# Recognition of a Brevundimonas cupin protein by a helical minibinder

The starting design is a helical minibinder of 83 residues, and modelling finds no settled way for it to sit on its target, a cupin domain-containing protein from Brevundimonas. All structures and binding effects described here are computed rather than measured.

Target sequence: MMTAAEIIALLELQPLEGGGHHREIFRDPREVDGRSMGVTAYLLLEAGEVSAWHRVEATELWQYYDGAPLEMQIAGAVTVTATVGPGLTGDQQPQLAVPTGAWRTARSLGPWTLIGTTVAPGLNLGGGFALAPEDWSPA

Starting binder sequence: MRRRLSPETKQRIIDGFAETSEQLLELNPDVDLDVAQALFEHSIRALAKLFPDDFGSPEVRARMRRGYAAVIERARERRRRRS

Predicted starting complex, target first:
């Protein structure tokens, strides 16, 4: 099994504000209102890294690729916990859709988890993405 | 070693891909369907790169493409009925 450092080097991942390492796989060159019409990316979270609570102004798909399962919390009318992973039990899902604007957080349940994210429309610096303040959680 | 997937895990990934692809189009009724197709295709290519033995074969990739093609066609039909 590869280490997180080896995966970061192999996939040329970069640190992400709010936690983890990330790199775009595909960015559609078509744009609407200054945002790409869609982006697919790698996201790596290591043990002890918690994706800060954040939200995006788009539906975002989270797909398991490799590593330990990933626990997500998704705030809505009620906050739900979901596990993204390869396991055959009914409590793991290999893919998960997060609704537009829903606050979410994620953490690896082991040394690391590698995820594919897909978002339409894409995220730009300064638009479509918001980090919560430190120590913030949904009410 | 986590290089090969069990048949059940592989099938769950295939089914989950189709289900979440449909959710994307339902939750984003105005998304350009050619863009959606490109996004789905690149997700399949990423799976094939990471798991070549499970998702690299032309047969498996064609099956997944037929899956998202059906999803896109259902979305296209819904849009025609709204207009």
């Amino acid at each position: 099994m590869m280490t997180a450092a080896e995966i970061i080097a192999l996939l040329e991942l970069q640190p992400l504000e709010g936690g983890g390492h990330h790199r775009e796989i595909f960015r559609d060159p078509r744009e609407v209102d200054g945002r790409s019409m869609g982006v697919t990316a790698y996201l790596l979270l290591e043990a002890g890294e918690v994706s800060a609570w954040h939200r995006v102004e788009a539906t975002e798909l989270w797909q398991y690729y490799d590593g330990a399962p990933l626990e997500m919390q998704i705030a809505g009318a009620v906050t739900v916990t979901a596990t993204v992973g390869p396991g055959l039990t009914g409590d793991q899902q290999p893919q998960l859709a997060v609704p537009t604007g829903a606050w979410r957080t994620a953490r690896s349940l082991g040394p690391w988890t590698l995820i594919g994210t897909t978002v339409a429309p894409g995220l730009n610096l300064g638009g479509g993405f918001a980090l919560a303040p430190e120590d913030w959680s949904p009410a | 070693m986590r290089r090969r997937l069990s048949p059940e895990t592989k099938q769950r990934i295939i089914d989950g891909f189709a289900e979440t692809s449909e959710q994307l189009l339902e939750l984003n009724p105005d998304v350009d369907l050619d863009v959606a197709q490109a996004l789905f295709e690149h997700s399949i290519r990423a799976l094939a790169k990471l798991f070549p033995d499970d998702f690299g074969s032309p047969e498996v990739r064609a099956r997944m493409r037929r899956g998202y093609a059906a999803v896109i066609e259902r979305a296209r039909e819904r849009r025609r009925r709204r207009s």

Every mutation is in the binder. Each round is compared with the current lead, the best design up to that point.

## Round 1: F17V

F17 lies in helix 1, with no assignable partners while the pose is uncertain. With F17V, the predicted hold on the target is essentially unchanged. The smaller valine finds no lasting contact, and the starting design remains the lead.

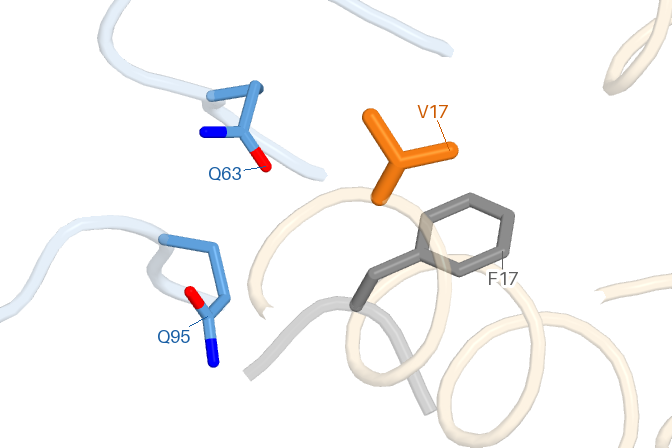
F17V near target Q63 and Q95, with the old side chain in gray, the new one in orange and target residues in blue. Only one of the repeated predictions is pictured each time, with dashes for its possible hydrogen bonds; the text follows the consensus of the predictions, so the two can differ.

## Round 2: E8Q/N28L/K49T/L50Q

These mutations alter E8 in helix 1, N28 in the following loop, and K49 and L50 in helix 2, none of which has defined contacts. Relative to the current lead, they lower predicted affinity. The variant cannot be placed reliably either, so contacts offer no explanation, and it is dropped.

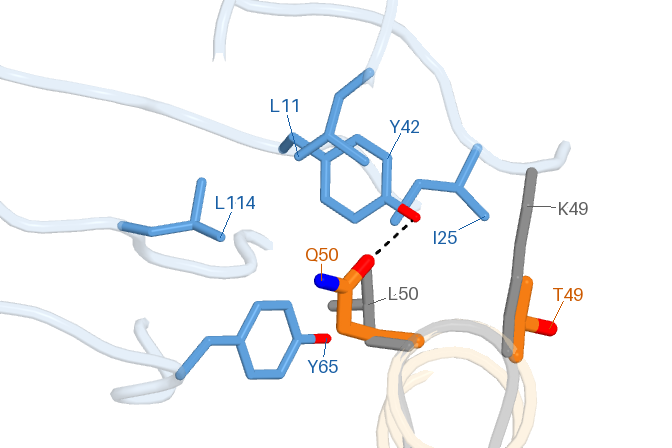
L50Q and K49T near target L11, I25, Y42, Y65 and L114, with the old binder superimposed on the new pose.

## Round 3: T9V

T9, in helix 1, likewise has no defined partner. Given T9V, the binder is expected to bind more strongly. A pose emerges in which V9 rests against L88 in a target loop. Valine keeps threonine's branched shape but has a methyl in place of the hydroxyl, which probably suits this nonpolar neighbor. T9V is carried forward.

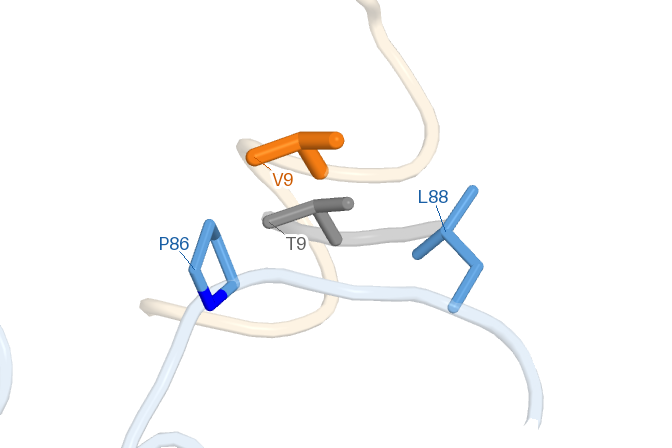
T9V beside target P86 and L88.

## Round 4: M1I/T20S/L24M/L50R

The binder's N-terminal M1 touches target M2 and D66. In helix 1, T20 meets target L61 and Q95, and L24 also meets L61, while L50 lies against target L11, Y65 and L114. With all four mutated, the modelled hold loosens sharply, and the pose becomes uncertain. Placing a charged arginine in the hydrophobic patch around position 50 is a plausible cause, though the other mutations may contribute. The set is discarded.

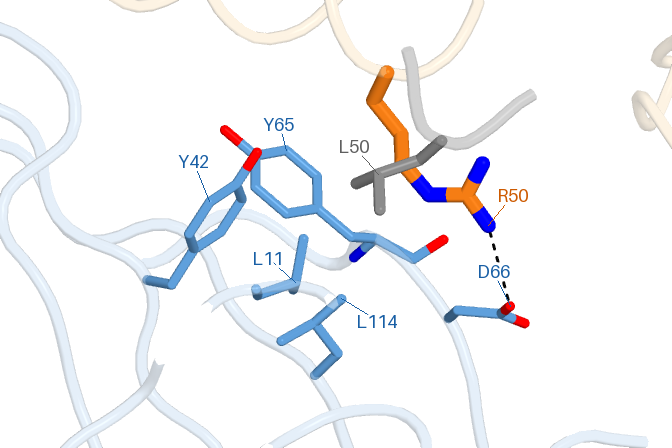
L50R among target L11, Y42, Y65, D66 and L114.

## Round 5: Q23R

Q23, in helix 1, leans on A97 in a target strand. Against the current lead, Q23R lowers computed affinity. No dependable pose remains, so it is only conjecture that the longer, charged side chain fits poorly here. Glutamine stays.

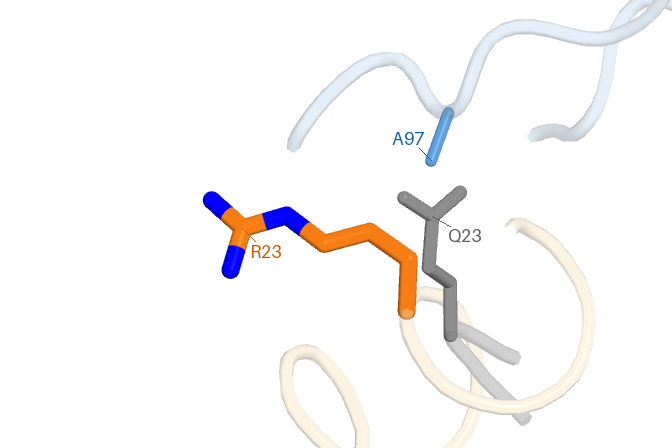
Q23R beside target A97.

## Round 6: N28E

The loop residue N28 forms a hydrogen bond with target T59. A binder bearing N28E is predicted to bind more strongly. E28 lies against T59 and hydrogen-bonds to its side chain and backbone, as well as to target T100. Glutamate's extra methylene probably brings its carboxylate, a good acceptor, within reach of these donors. The mutation joins the lead.

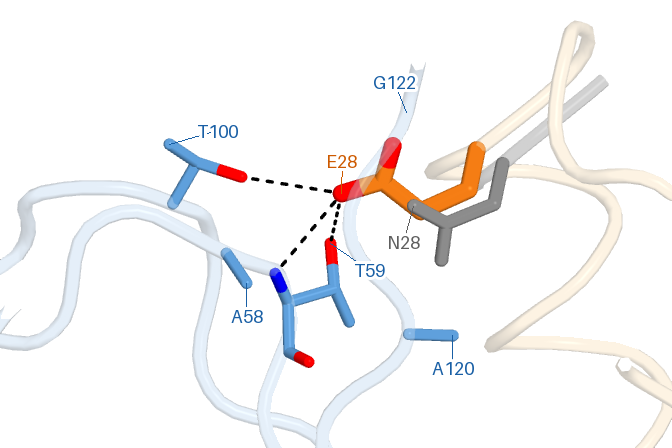
N28E among target A58, T59, T100, A120 and G122.

## Round 7: E28Y

Tyrosine now replaces the glutamate that links the loop to target T59 and T100. With E28Y, the predicted hold loosens greatly, and the binder loses its defined placement. A bulky, neutral phenol presumably cannot reproduce the carboxylate's hydrogen bonds. E28 is retained.

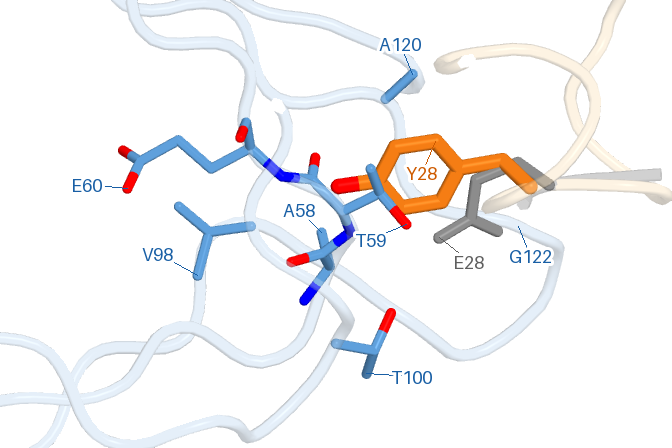
E28Y near target T59, E60, V98 and T100, with the variant superimposed on the earlier design's pose.

## Round 8: H42L

H42, in helix 2, sits against target F26. With the current lead as the baseline, H42L raises predicted affinity by a large margin. L42 settles against target D28, G38 and T118, suggesting that a branched, nonpolar side chain fits this surface better than a polar ring.

Helix 1 adjusts too. Among the changes, L24 reaches target A97 and T20 gains a hydrogen bond to target Q95, while R12 loses one to the backbone of target G87. Some of the benefit may therefore come from reseating the binder. H42L is kept.

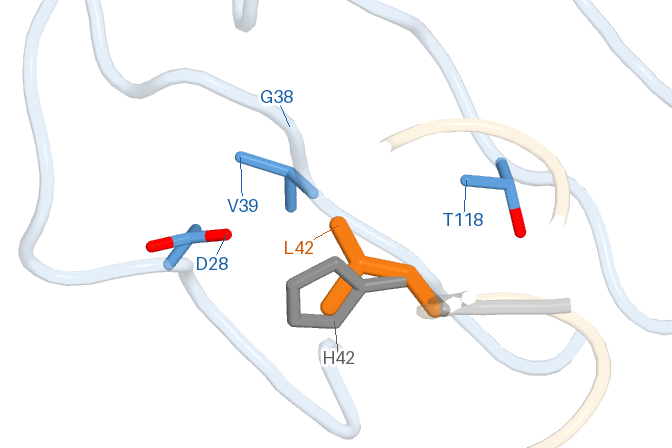
H42L near target D28, G38, V39 and T118, with the old binder superimposed on the new pose.

## Round 9: T20S/V31K/F51Y/D53E

T20 hydrogen-bonds to target Q95 and touches both it and L96. In the binder's loops, V31 grazes target T59 and F51 rests on target Y65, while D53 in helix 3 has no lasting partner. With these mutations, the binder is expected to bind more strongly.

K31 hydrogen-bonds to target T59 and the backbone of target A120. Y51 preserves the packing on Y65 and adds a hydrogen bond to its backbone. S20 keeps only the packing against Q95, and E53 remains unengaged. The new backbone bonds could explain the gain, but no mutation is tested alone. All four are carried forward.

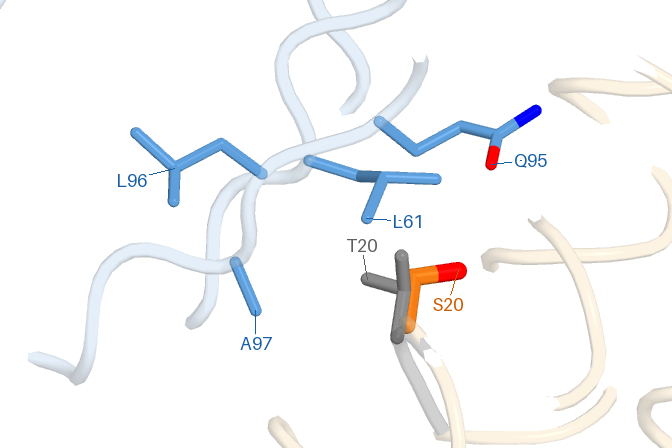
T20S beside target L61, Q95, L96 and A97.

## Round 10: A38Y

A38, in helix 2, touches target M37. With A38Y, the computed hold stays about the same. Tyrosine keeps that contact and adds a hydrogen bond to target D28, but elsewhere K31 loses its bond to target A120 and L27 leaves target A97. Gains and losses may cancel, and the lead keeps alanine.

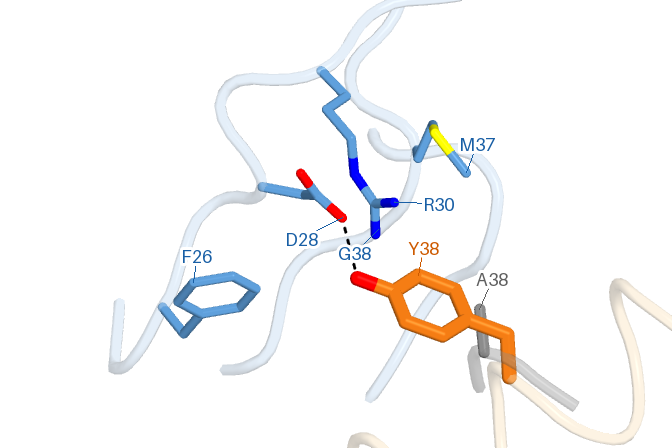
A38Y among target F26, D28, R30, M37 and G38.

## Round 11: E8Q/V35I/L42R/R45Q

E8 only brushes target L88. Along helix 2, V35 meets target V32, A120 and P121, L42 now lies on target G38, V39, T40 and T118, and R45 rests on target F26. Compared with the current lead, the combination lowers predicted affinity steeply.

Q8, I35 and Q45 keep broadly the same neighbors. R42, however, gives up leucine's contacts for a salt bridge with target D28, close to the like charge of target R30. Lost packing and repulsion may outweigh the ion pair, although arginine's share of the loss is not isolated. None of the four is kept.

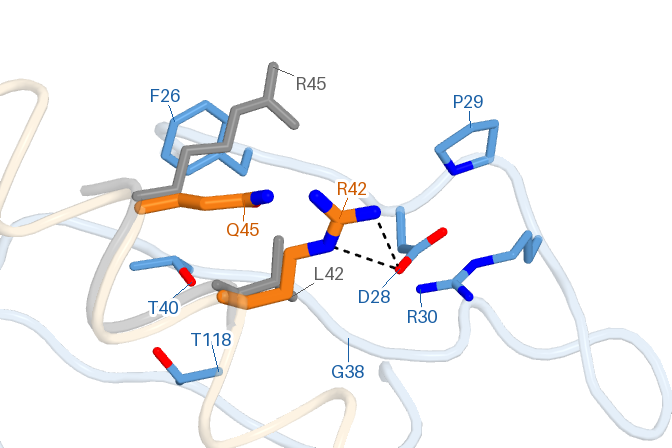
L42R and R45Q near target F26, D28, R30, G38, T40 and T118.

## Round 12: R2Y

R2, in the N-terminal loop, hydrogen-bonds to target Y64 and engages target D66 through packing, a salt bridge and a hydrogen bond from its own backbone. A binder with R2Y is predicted to bind about as strongly. Y2 lies against target M2, L10 and D66 and hydrogen-bonds to D66, so added nonpolar contact may offset the lost salt bridge. The lead is unchanged.

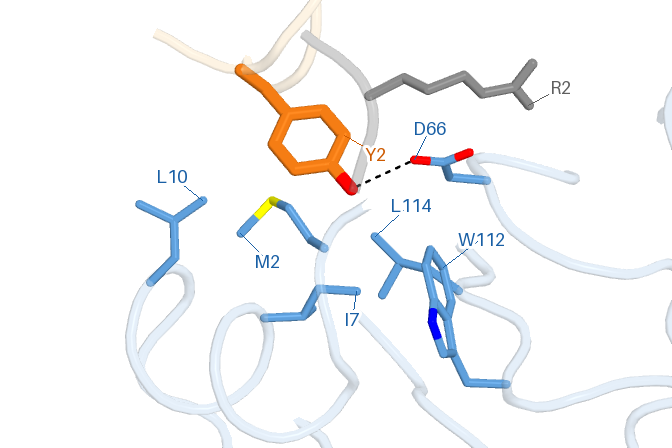
R2Y near target M2, I7, L10, D66, W112 and L114, with the old binder superimposed on the new pose.

## Round 13: M1H

The binder's M1 now touches target I7, D66 and L114. With M1H, the modelled hold is much as before. Histidine makes no persistent contact, which suggests that packing by this probably mobile chain end contributes little. The mutation is not adopted.

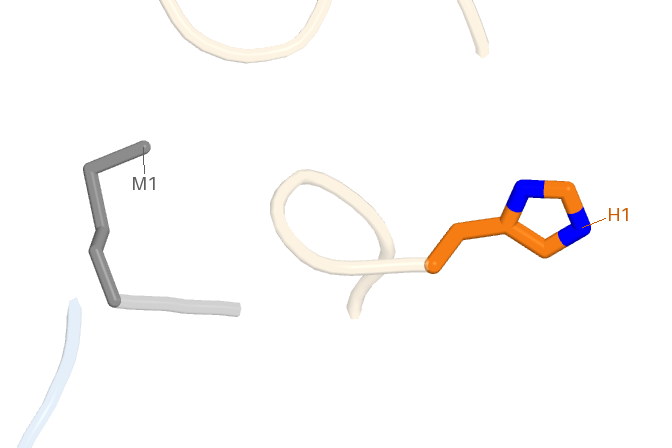
M1H, with the old binder superimposed on the new pose and no target residue near enough to draw.

## Round 14: G16D

G16, in helix 1, makes only glancing contact with target P94 and Q95. Relative to the current lead, G16D lowers expected affinity. Aspartate presses on P94 and hydrogen-bonds to Q95, yet the F17 backbone loses its bond to Q95, and Q23 loses its hydrogen bond and packing with target A97. The added side chain seems to displace more useful interactions. Glycine stays.

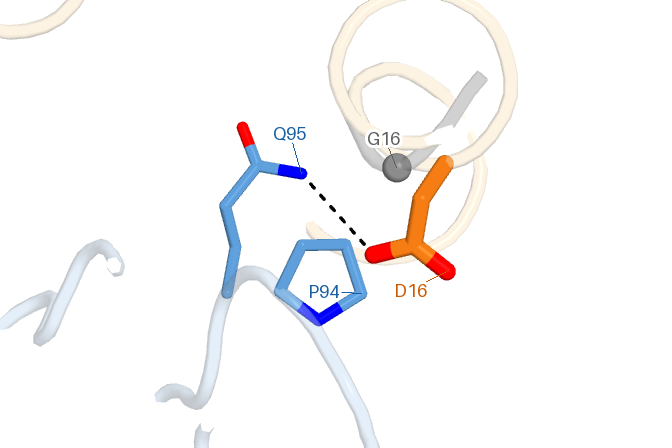
G16D beside target P94 and Q95.

## Round 15: E28H

E28 now hydrogen-bonds to target T59 and T100, including the T100 backbone, and lies against target T59 and P99. Given E28H, the binder is predicted to bind far less strongly. Histidine touches P99 and T100 but makes none of those hydrogen bonds. As with tyrosine, a ring appears unable to replace the carboxylate, and E28 is retained.

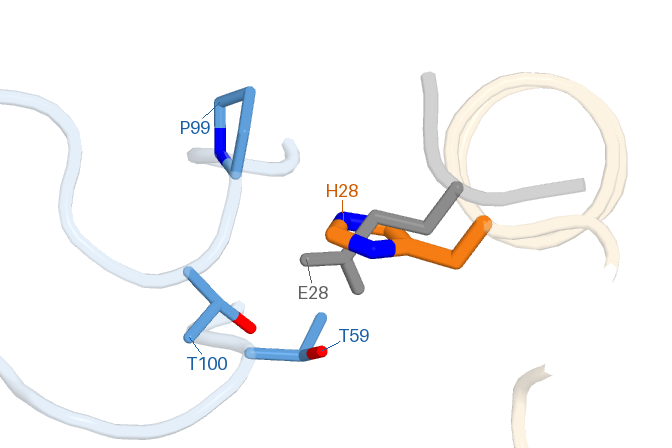
E28H beside target T59, P99 and T100.

## Round 16: G16P

Proline replaces the helix 1 glycine that skims target P94 and Q95. With G16P, the predicted hold loosens markedly. Proline also only skims these residues, and the interactions of the F17 backbone with Q95 and of Q23 with target A97 again disappear. Both substitutions probably hinder the helix's close approach, and proline, lacking an amide hydrogen, may also distort it. The mutation is rejected.

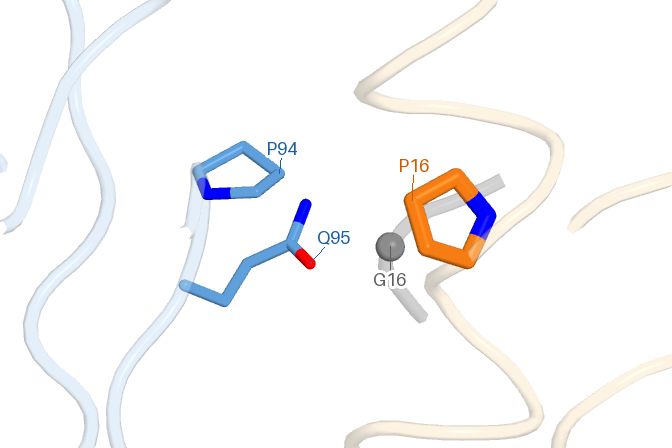
G16P beside target P94 and Q95.

## The final design: T9V/T20S/N28E/V31K/H42L/F51Y/D53E

The best design overall is the lead established in round 9. It has a confidently modelled interface and is predicted to bind far more strongly than the starting design.

Final binder sequence: MRRRLSPEVKQRIIDGFAESSEQLLELEPDKDLDVAQALFELSIRALAKLYPEDFGSPEVRARMRRGYAAVIERARERRRRRS

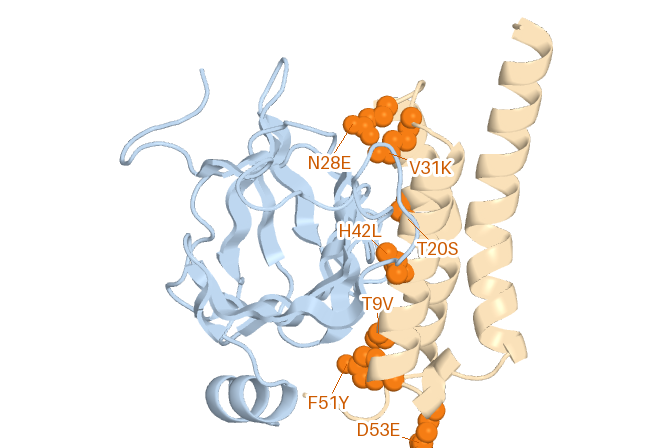
The whole final complex, with the target in pale blue, the binder in pale orange and side chains that differ from the start as orange spheres.

## What this target wants from a binder

The predictions favor two helices that pack against the target's strands and nearby loops, joined by a hydrogen-bonding loop. Single mutations give the clearest preferences: leucine at binder position 42 against target G38 and T118, glutamate at 28 bonding to target T59 and T100, and valine at 9 by the target loop containing P86 and L88. They also favor keeping glycine at 16, where helix 1 passes target P94 and Q95, and glutamine at 23 beside target A97.

Grouped mutations give weaker support for leucine at 50 against target Y42 and Y65, and for lysine at 31 and tyrosine at 51 as hydrogen-bond partners for the target backbone. Positions 1, 2 and 38 tolerate the substitutions tried, without predicted gain.

The predictions disfavor aromatic rings at 28, aspartate or proline at 16, arginine at 23 and, less certainly, arginine at 42 or 50. A new hydrogen bond or salt bridge is not enough by itself, and has to be weighed against the packing and backbone bonds it displaces.